The starting design is a 71-residue helical minibinder that lays helices 2 and 3, and the loop between them, against a bacterial nucleotidyltransferase.

Target: MRPETLVRDYRAACDKLAAAMRKKDPSELERAGAIQYFELAFELGWKACKAKAEELGLTEVRSPRAALREAMAQKWIRDETRWLEMLEARNRMAHVYSAEQALEVFGRLADFSRALGQLAQALEGLAETK

Starting design: HPMTLEEFTEKVAKKYGFSPHKKSFLGFVVEVFEAGVISEETLLDLLQSVFGLSKEEAAEVAEAIKEFIAQ

In silico complex, binder last:
Amino acid sequence: MRPETLVRDYRAACDKLAAAMRKKDPSELERAGAIQYFELAFELGWKACKAKAEELGLTEVRSPRAALREAMAQKWIRDETRWLEMLEARNRMAHVYSAEQALEVFGRLADFSRALGQLAQALEGLAETK
Amino acid sequence: HPMTLEEFTEKVAKKYGFSPHKKSFLGFVVEVFEAGVISEETLLDLLQSVFGLSKEEAAEVAEAIKEFIAQ
């Protein structure tokens, strides 16, 4: 996949999540949609890191955890704690996961959205210098 | 009778053995693809990685998604 297409789609997903987080008093449906945009943005984010790492000749970025390590090494992300929390939330969502757990994830989405947006900005900055 | 999104996602999920969570996420991915939020290139990548489909299976499902949207 071309990195610029992935970064563009990643930014679009981040923007949708950010817009959802600006909604005052979201409905249950709006909260569920925000969580799904988080899942989408997280998946596209680590894949965008993978694609950028591959442009640098790094070929061992084959998982979200590896992408997180590489993004930290490259200084593309600044909030390691938030990214570890996002990875945990994403892994939990792939298994049995309750309405109570969904509300817990939703309660963290504003911080997650900021971290995802910071990565989007970092990756867009790389494209501009090339 | 045009197929509903729920009927479409159920059909695909049954064929490939998707969990309830993957089935729900597939429906969301179809909607964001229809809305133009993600490209077909990204859709194919998600189908392979998140949904665990082969390259050939992902291409088949992507075509089915486009046919569903066009109905």

Binder F25 and F28 cover the target's L40, while polar side chains reach target R2, D9, Q36, E39 and K47. The structures, and each verdict of stronger, weaker or unchanged binding, come from computation rather than measurement. Each step mutates the baseline, the best binder so far.

## Step 1

What follows from F25→N, F28→Q and I38→F? The helix 2 phenylalanines together cover target Q36, Y37, E39 and L40; loop residue I38 touches target D9.

Result: Predicted affinity falls sharply. Q28 hydrogen-bonds to the target backbone and F38 reaches target L40, but positions 25 and 28 both leave that leucine, probably sacrificing hydrophobic burial.

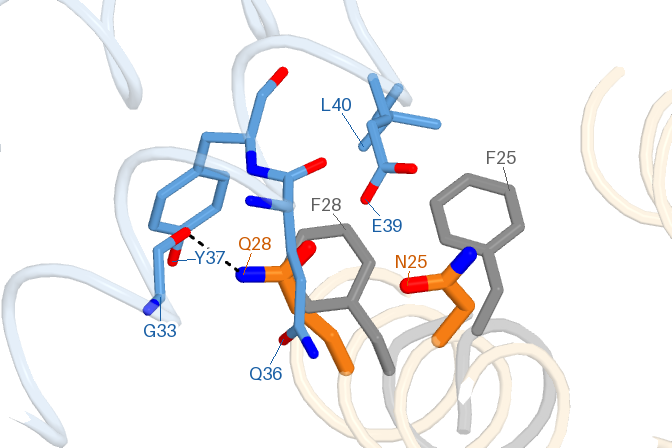
F28→Q and F25→N near target Q36, Y37 and L40, with old side chains gray, new ones orange and target residues blue. Throughout, dashed lines are the polar contacts of just the one model drawn; a bond that most other predictions lack is treated as absent in the text.

## Step 2

H21 in helix 2 hydrogen-bonds to target E39, while E41 and D45 in helix 3 pair with target R2 and K47. What do H21→E, E41→D and D45→R do?

Result: They are predicted to diminish binding. The binder sits differently, losing all three pairings, plausibly because E21 and R45 would face like charges.

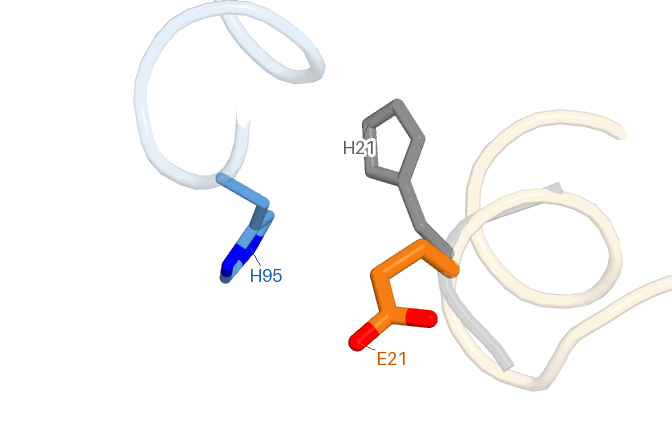
H21→E near target H95, with the old binder overlaid on the new pose.

## Step 3

How do F28→W, V37→A, I38→A and E41→Q fare? The original residues' partners include target L40, A12, D9 and R2, respectively.

Result: Predicted affinity drops steeply, and no reliable placement emerges. Tryptophan may crowd the site while the alanines thin the loop's packing.

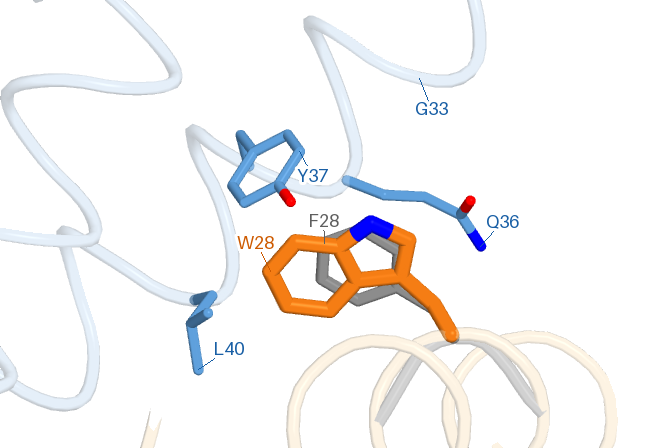
F28→W overlaid on the earlier pose, near target Y37 and L40.

## Step 4

Neither V29 in helix 2 nor I65 in helix 4 steadily touches the target. What comes of V29→L and I65→T?

Result: Predicted affinity rises, making this the baseline. Binder L29 grazes target L40, and V37 gains target K16. The longer leucine may extend the hydrophobic patch, though neither mutation is tested alone.

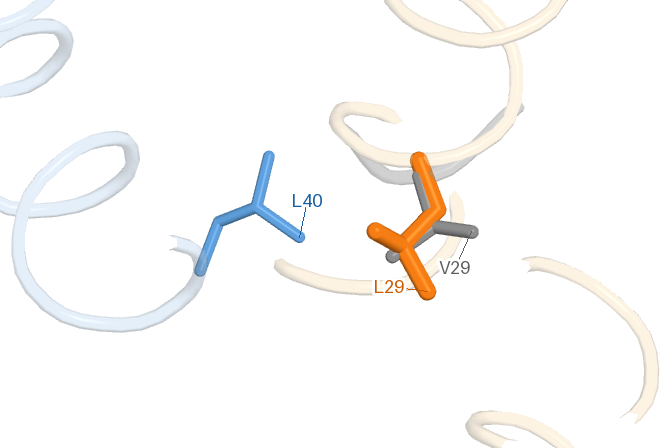
V29→L beside target L40.

## Step 5

What about E6→A and T9→S in helix 1, with E63→R in helix 4, all at positions without steady target contact?

Result: The trio is predicted to boost binding and joins the baseline. The new residues also stay off the target, so contacts do not explain the gain.

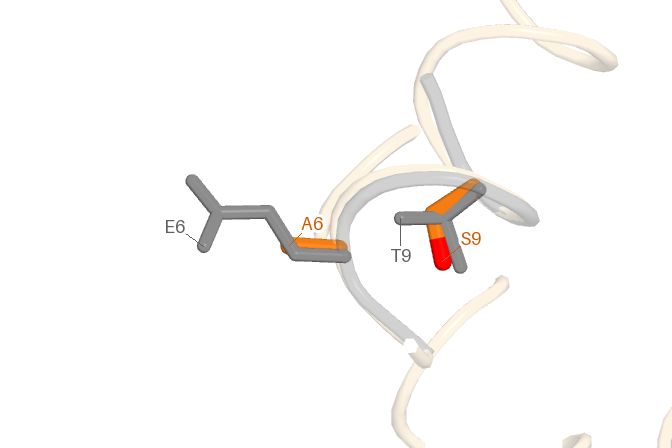
E6→A and T9→S, with no target residue nearby.

## Step 6

H21, S24 and E41 hydrogen-bond to target E39, Q36 and R2, respectively, and F28 covers target L40. What follows H21→M, S24→K, F28→L and E41→T?

Result: Predicted affinity falls a long way, with no dependable binding mode. Disturbing several polar anchors along with an aromatic ring is the likely cause.

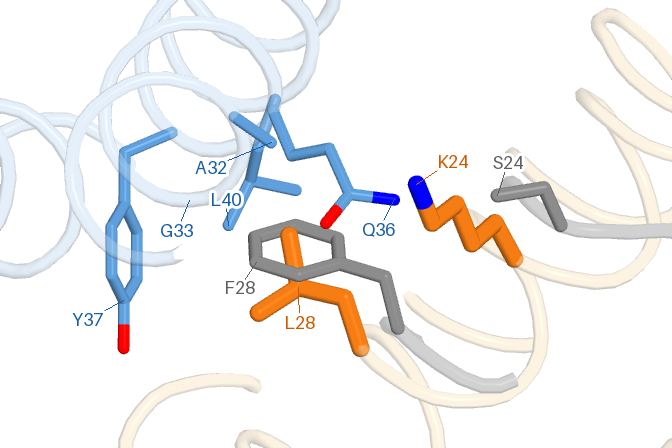
F28→L and S24→K near target Q36, Y37 and L40.

## Step 7

How does the binder respond to L29→I, V37→I and E41→K? L29 skims target L40, V37 meets target A12 and K16, and E41 holds target M1 and R2.

Result: Predicted affinity falls. The binder relocates, putting I29 on target L84 and I37 on target R69, M72 and A73. Target R2 may repel the lysine.

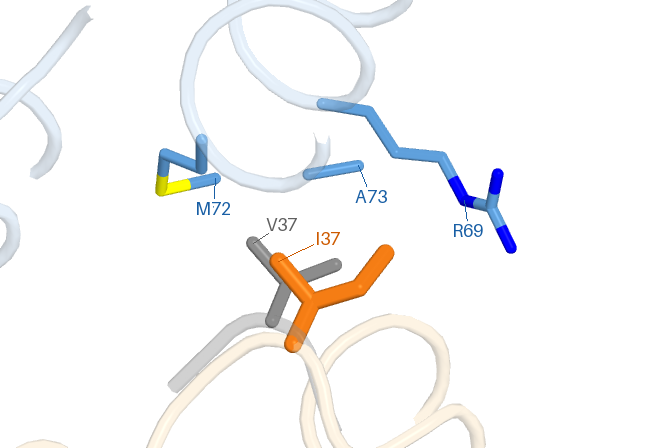
V37→I near target R69, M72 and A73, with the old binder overlaid on the new pose.

## Step 8

F25 and F28 share target L40, while T65 lies off the interface. What do F25→A, F28→G and T65→V bring?

Result: They are predicted to diminish binding greatly, and the binder's position becomes uncertain. Losing both rings probably hollows out the interface, and glycine may loosen helix 2.

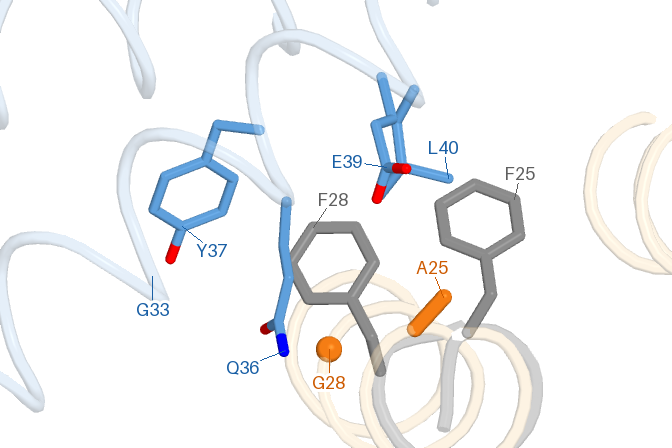
F28→G and F25→A near target Y37, E39 and L40.

## Step 9

What happens with L29→F, V32→E, V37→L and I38→F? These helix 2 and loop positions border target D9, A12, K16, Y37 and L40.

Result: Predicted affinity holds about level, and the baseline stays. E32 hydrogen-bonds to target Y37 and F29 rests on target L40, but T42 loses target L44. This rim seems to accept larger side chains.

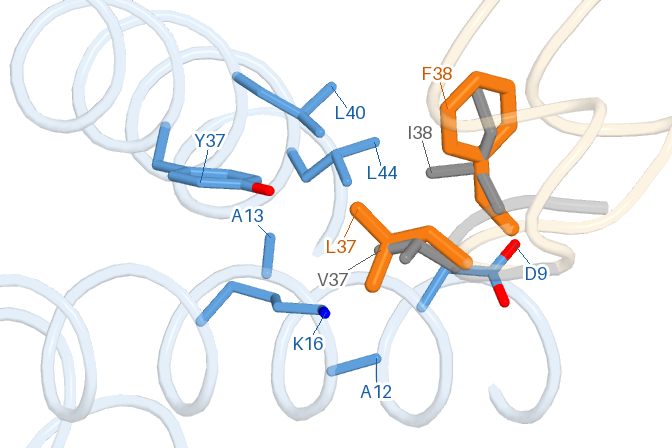
V37→L and I38→F near target D9, A12, K16 and L40.

## Step 10

H21 bonds to target E39, loop residue S39 to target D9, and D45 to target K47. Where do H21→F, S39→N and D45→Q lead?

Result: A large fall in predicted affinity follows. Each keeps its neighbor, but F21 makes no hydrogen bonds, N39 keeps only its backbone bond, and Q45 forms no salt bridge. Packing apparently cannot replace all these polar links.

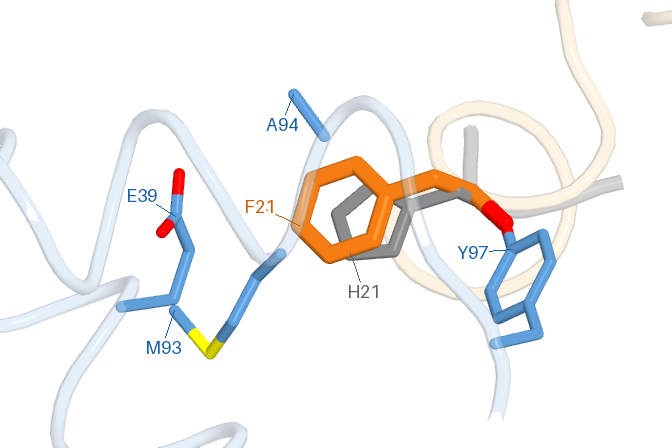
H21→F among target E39, M93, A94 and Y97.

## Step 11

What is the effect of H21→E and F28→N, where H21 holds target E39 and M93, and F28 spans target Q36, Y37 and L40?

Result: Predicted affinity plunges. E21 only brushes target M93 and A94, and N28 keeps just target Q36. Repulsion from target E39 and lost nonpolar surface probably combine.

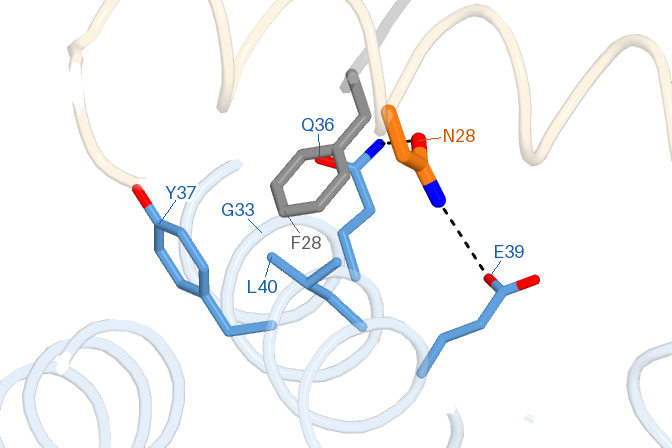
F28→N near target Q36, Y37 and L40.

## Step 12

F28 and I38 touch target L40, S39 bonds to target D9, and L46 in helix 3 meets target L44. How do F28→Y, I38→S, S39→K and L46→Q fare?

Result: The set is predicted to diminish binding severely, leaving no trustworthy pose. More polar side chains likely suit the target's leucines poorly.

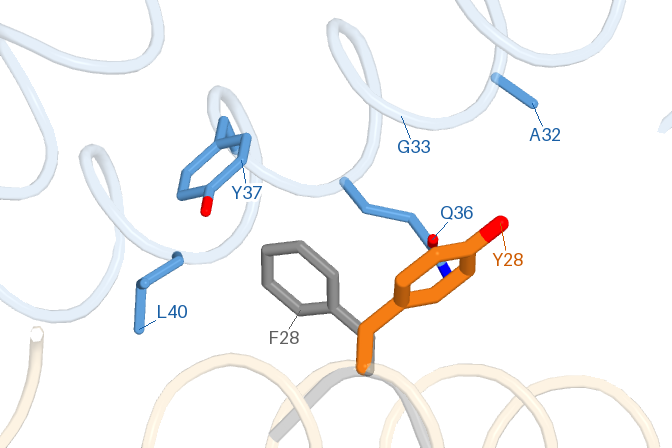
F28→Y overlaid on the earlier pose, near target Q36, Y37 and L40.

## Step 13

What do F25→V, S39→L and E41→K do at positions that engage target L40, D9 and R2, respectively?

Result: Predicted affinity falls far, and the binder cannot be placed reliably. Valine may be too short, leucine's side chain cannot hydrogen-bond, and lysine would face a positive charge.

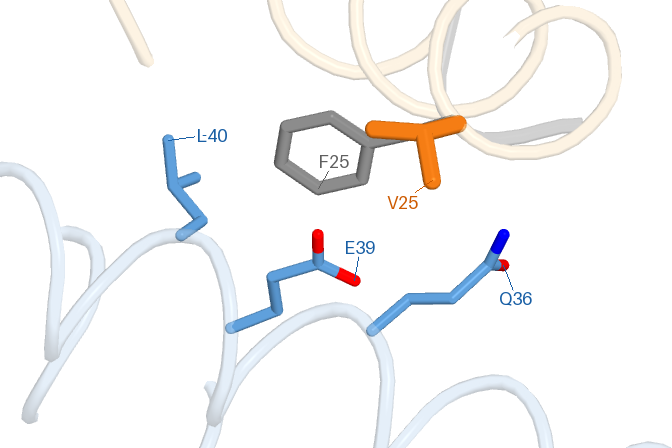
F25→V overlaid on the earlier pose, near target Q36, E39 and L40.

## Step 14

D45 touches target M1 and forms a salt bridge with target K47; N-terminal H1 and M3, and F33 in helix 2, lack steady partners. What follows H1→S, M3→E, F33→L and D45→M?

Result: Predicted affinity rises, and all four enter the baseline. M45 lies against target M1 and K47, although the salt bridge and S49's hydrogen bond to that lysine disappear. Nonpolar packing may compensate, but the other mutations could contribute.

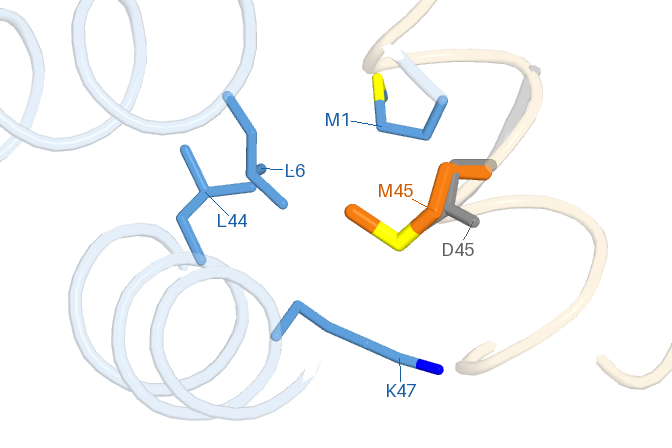
D45→M among target M1, L6, L44 and K47.

## Step 15

How about H21→Y, S24→T, V37→K and, in helix 3, V50→N? The current residues contact target E39, Q36, K16 and E43, respectively.

Result: These are predicted to diminish binding markedly. Y21 and N50 make hydrogen bonds, but T24 loses the one to target Q36, and K37 sits near target K16, where repulsion is likely.

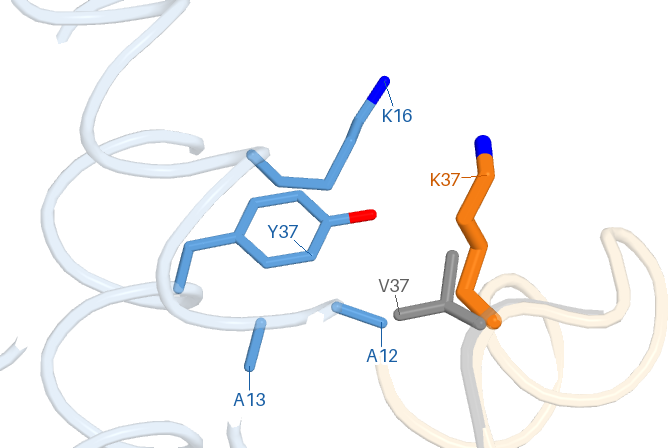
V37→K near target A12 and K16.

## Step 16

Binder F28 and L29 adjoin target L40, E41 pairs with target R2, and L46 touches target L44. What comes of F28→L, L29→A, E41→L and L46→Q?

Result: Predicted affinity falls heavily, with no convincing arrangement. Reduced hydrophobic cover and a missing charge pair may share responsibility.

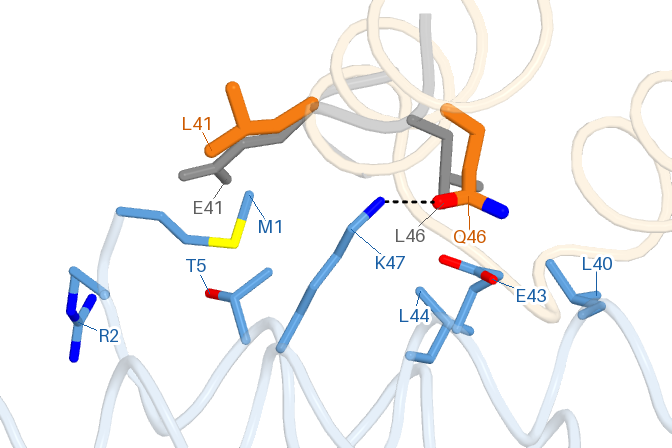
E41→L and L46→Q near target M1, R2 and L44.

## Step 17

What if F28→Y and L29→E alter the residues beside target L40, while E41→A replaces the partner of target R2?

Result: Predicted affinity drops sharply. Y28 retains only target Q36, A41 only target M1, and E29 has no steady contact. Lost ring packing and the broken salt bridge probably both matter.

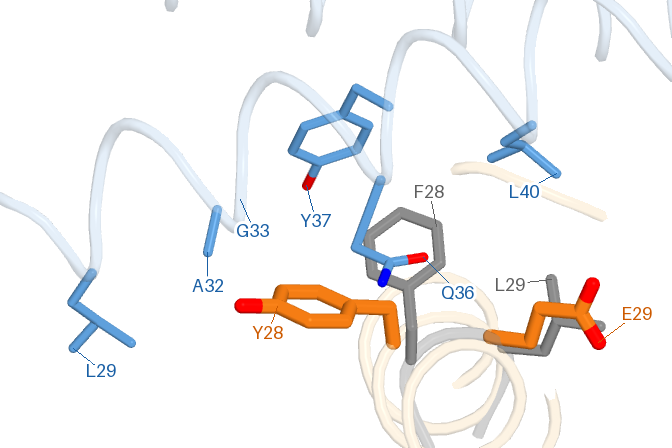
F28→Y and L29→E near target Q36, Y37 and L40.

## Step 18

With F28 on target Q36, Y37 and L40, and E41 on target M1, R2 and T5, what do F28→Y and E41→R do?

Result: The pair is predicted to diminish binding greatly. The binder shifts, setting Y28 against target R65, R69 and L87 and leaving R41 unpartnered. The added hydroxyl and reversed charge may disfavor the original site.

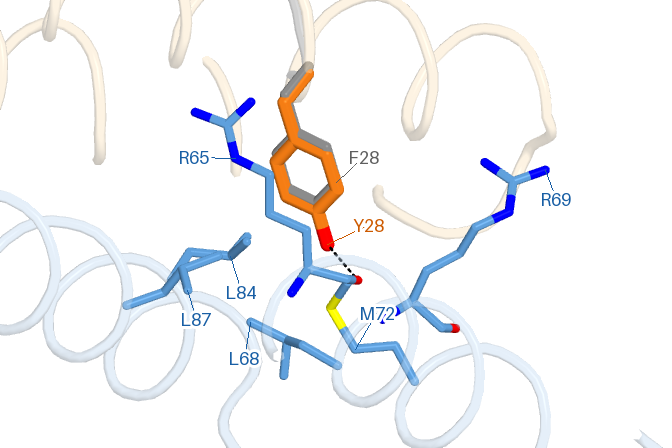
F28→Y near target R65, R69 and L87, with the old binder overlaid on the new pose.

## Step 19

F25 lies on target E39 and L40, and V37 on target A12 and K16. How do F25→Y and V37→Y fare?

Result: Predicted affinity falls. Y25 trades packing against target L40 for a hydrogen bond to its backbone, and binder Y37 loses target A12. The tyrosines may fit less snugly.

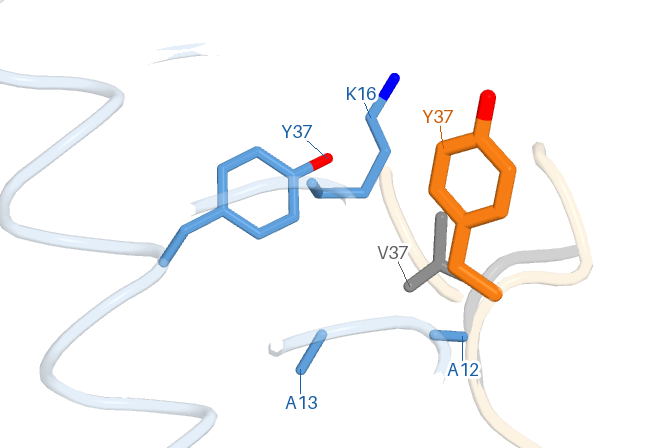
V37→Y near target A12, A13 and K16.

## What this target wants

The best design comes from step 14 and carries H1→S, M3→E, E6→A, T9→S, V29→L, F33→L, D45→M, E63→R and I65→T. Its modelled interface is confident, and its predicted affinity is far above the starting design's.

Final design: SPETLAEFSEKVAKKYGFSPHKKSFLGFLVEVLEAGVISEETLLMLLQSVFGLSKEEAAEVARATKEFIAQ

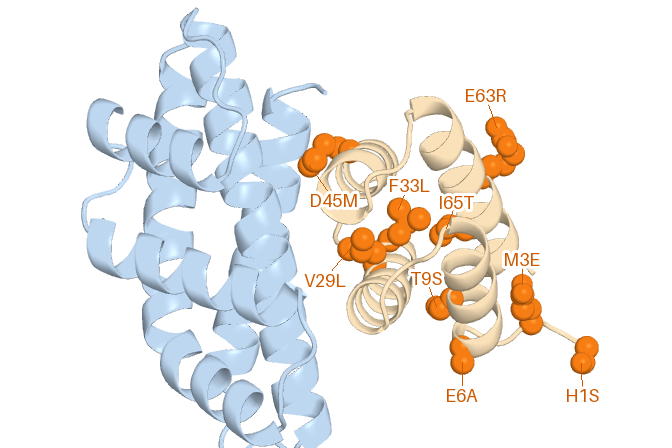
The final complex, with the target pale blue, the binder pale orange and mutated side chains as orange spheres.

Because mutations always come in groups, individual roles are inferred. The predictions favor a hydrophobic center, with phenylalanines at binder positions 25 and 28 over target L40, and leucine at 46 on target L44. Around it they favor matched polar partners: H21 for target E39 and M93, S24 for target Q36, S39 and T42 for target D9, and E41 for target R2. Nonpolar side chains suit binder positions 29, 37 and 38, with some latitude in size, and methionine serves at 45.

The predictions disfavor designs that replace either phenylalanine, even with tyrosine, or that bring like charges together, with an acid at binder position 21 or a base at 37, 41 or 45.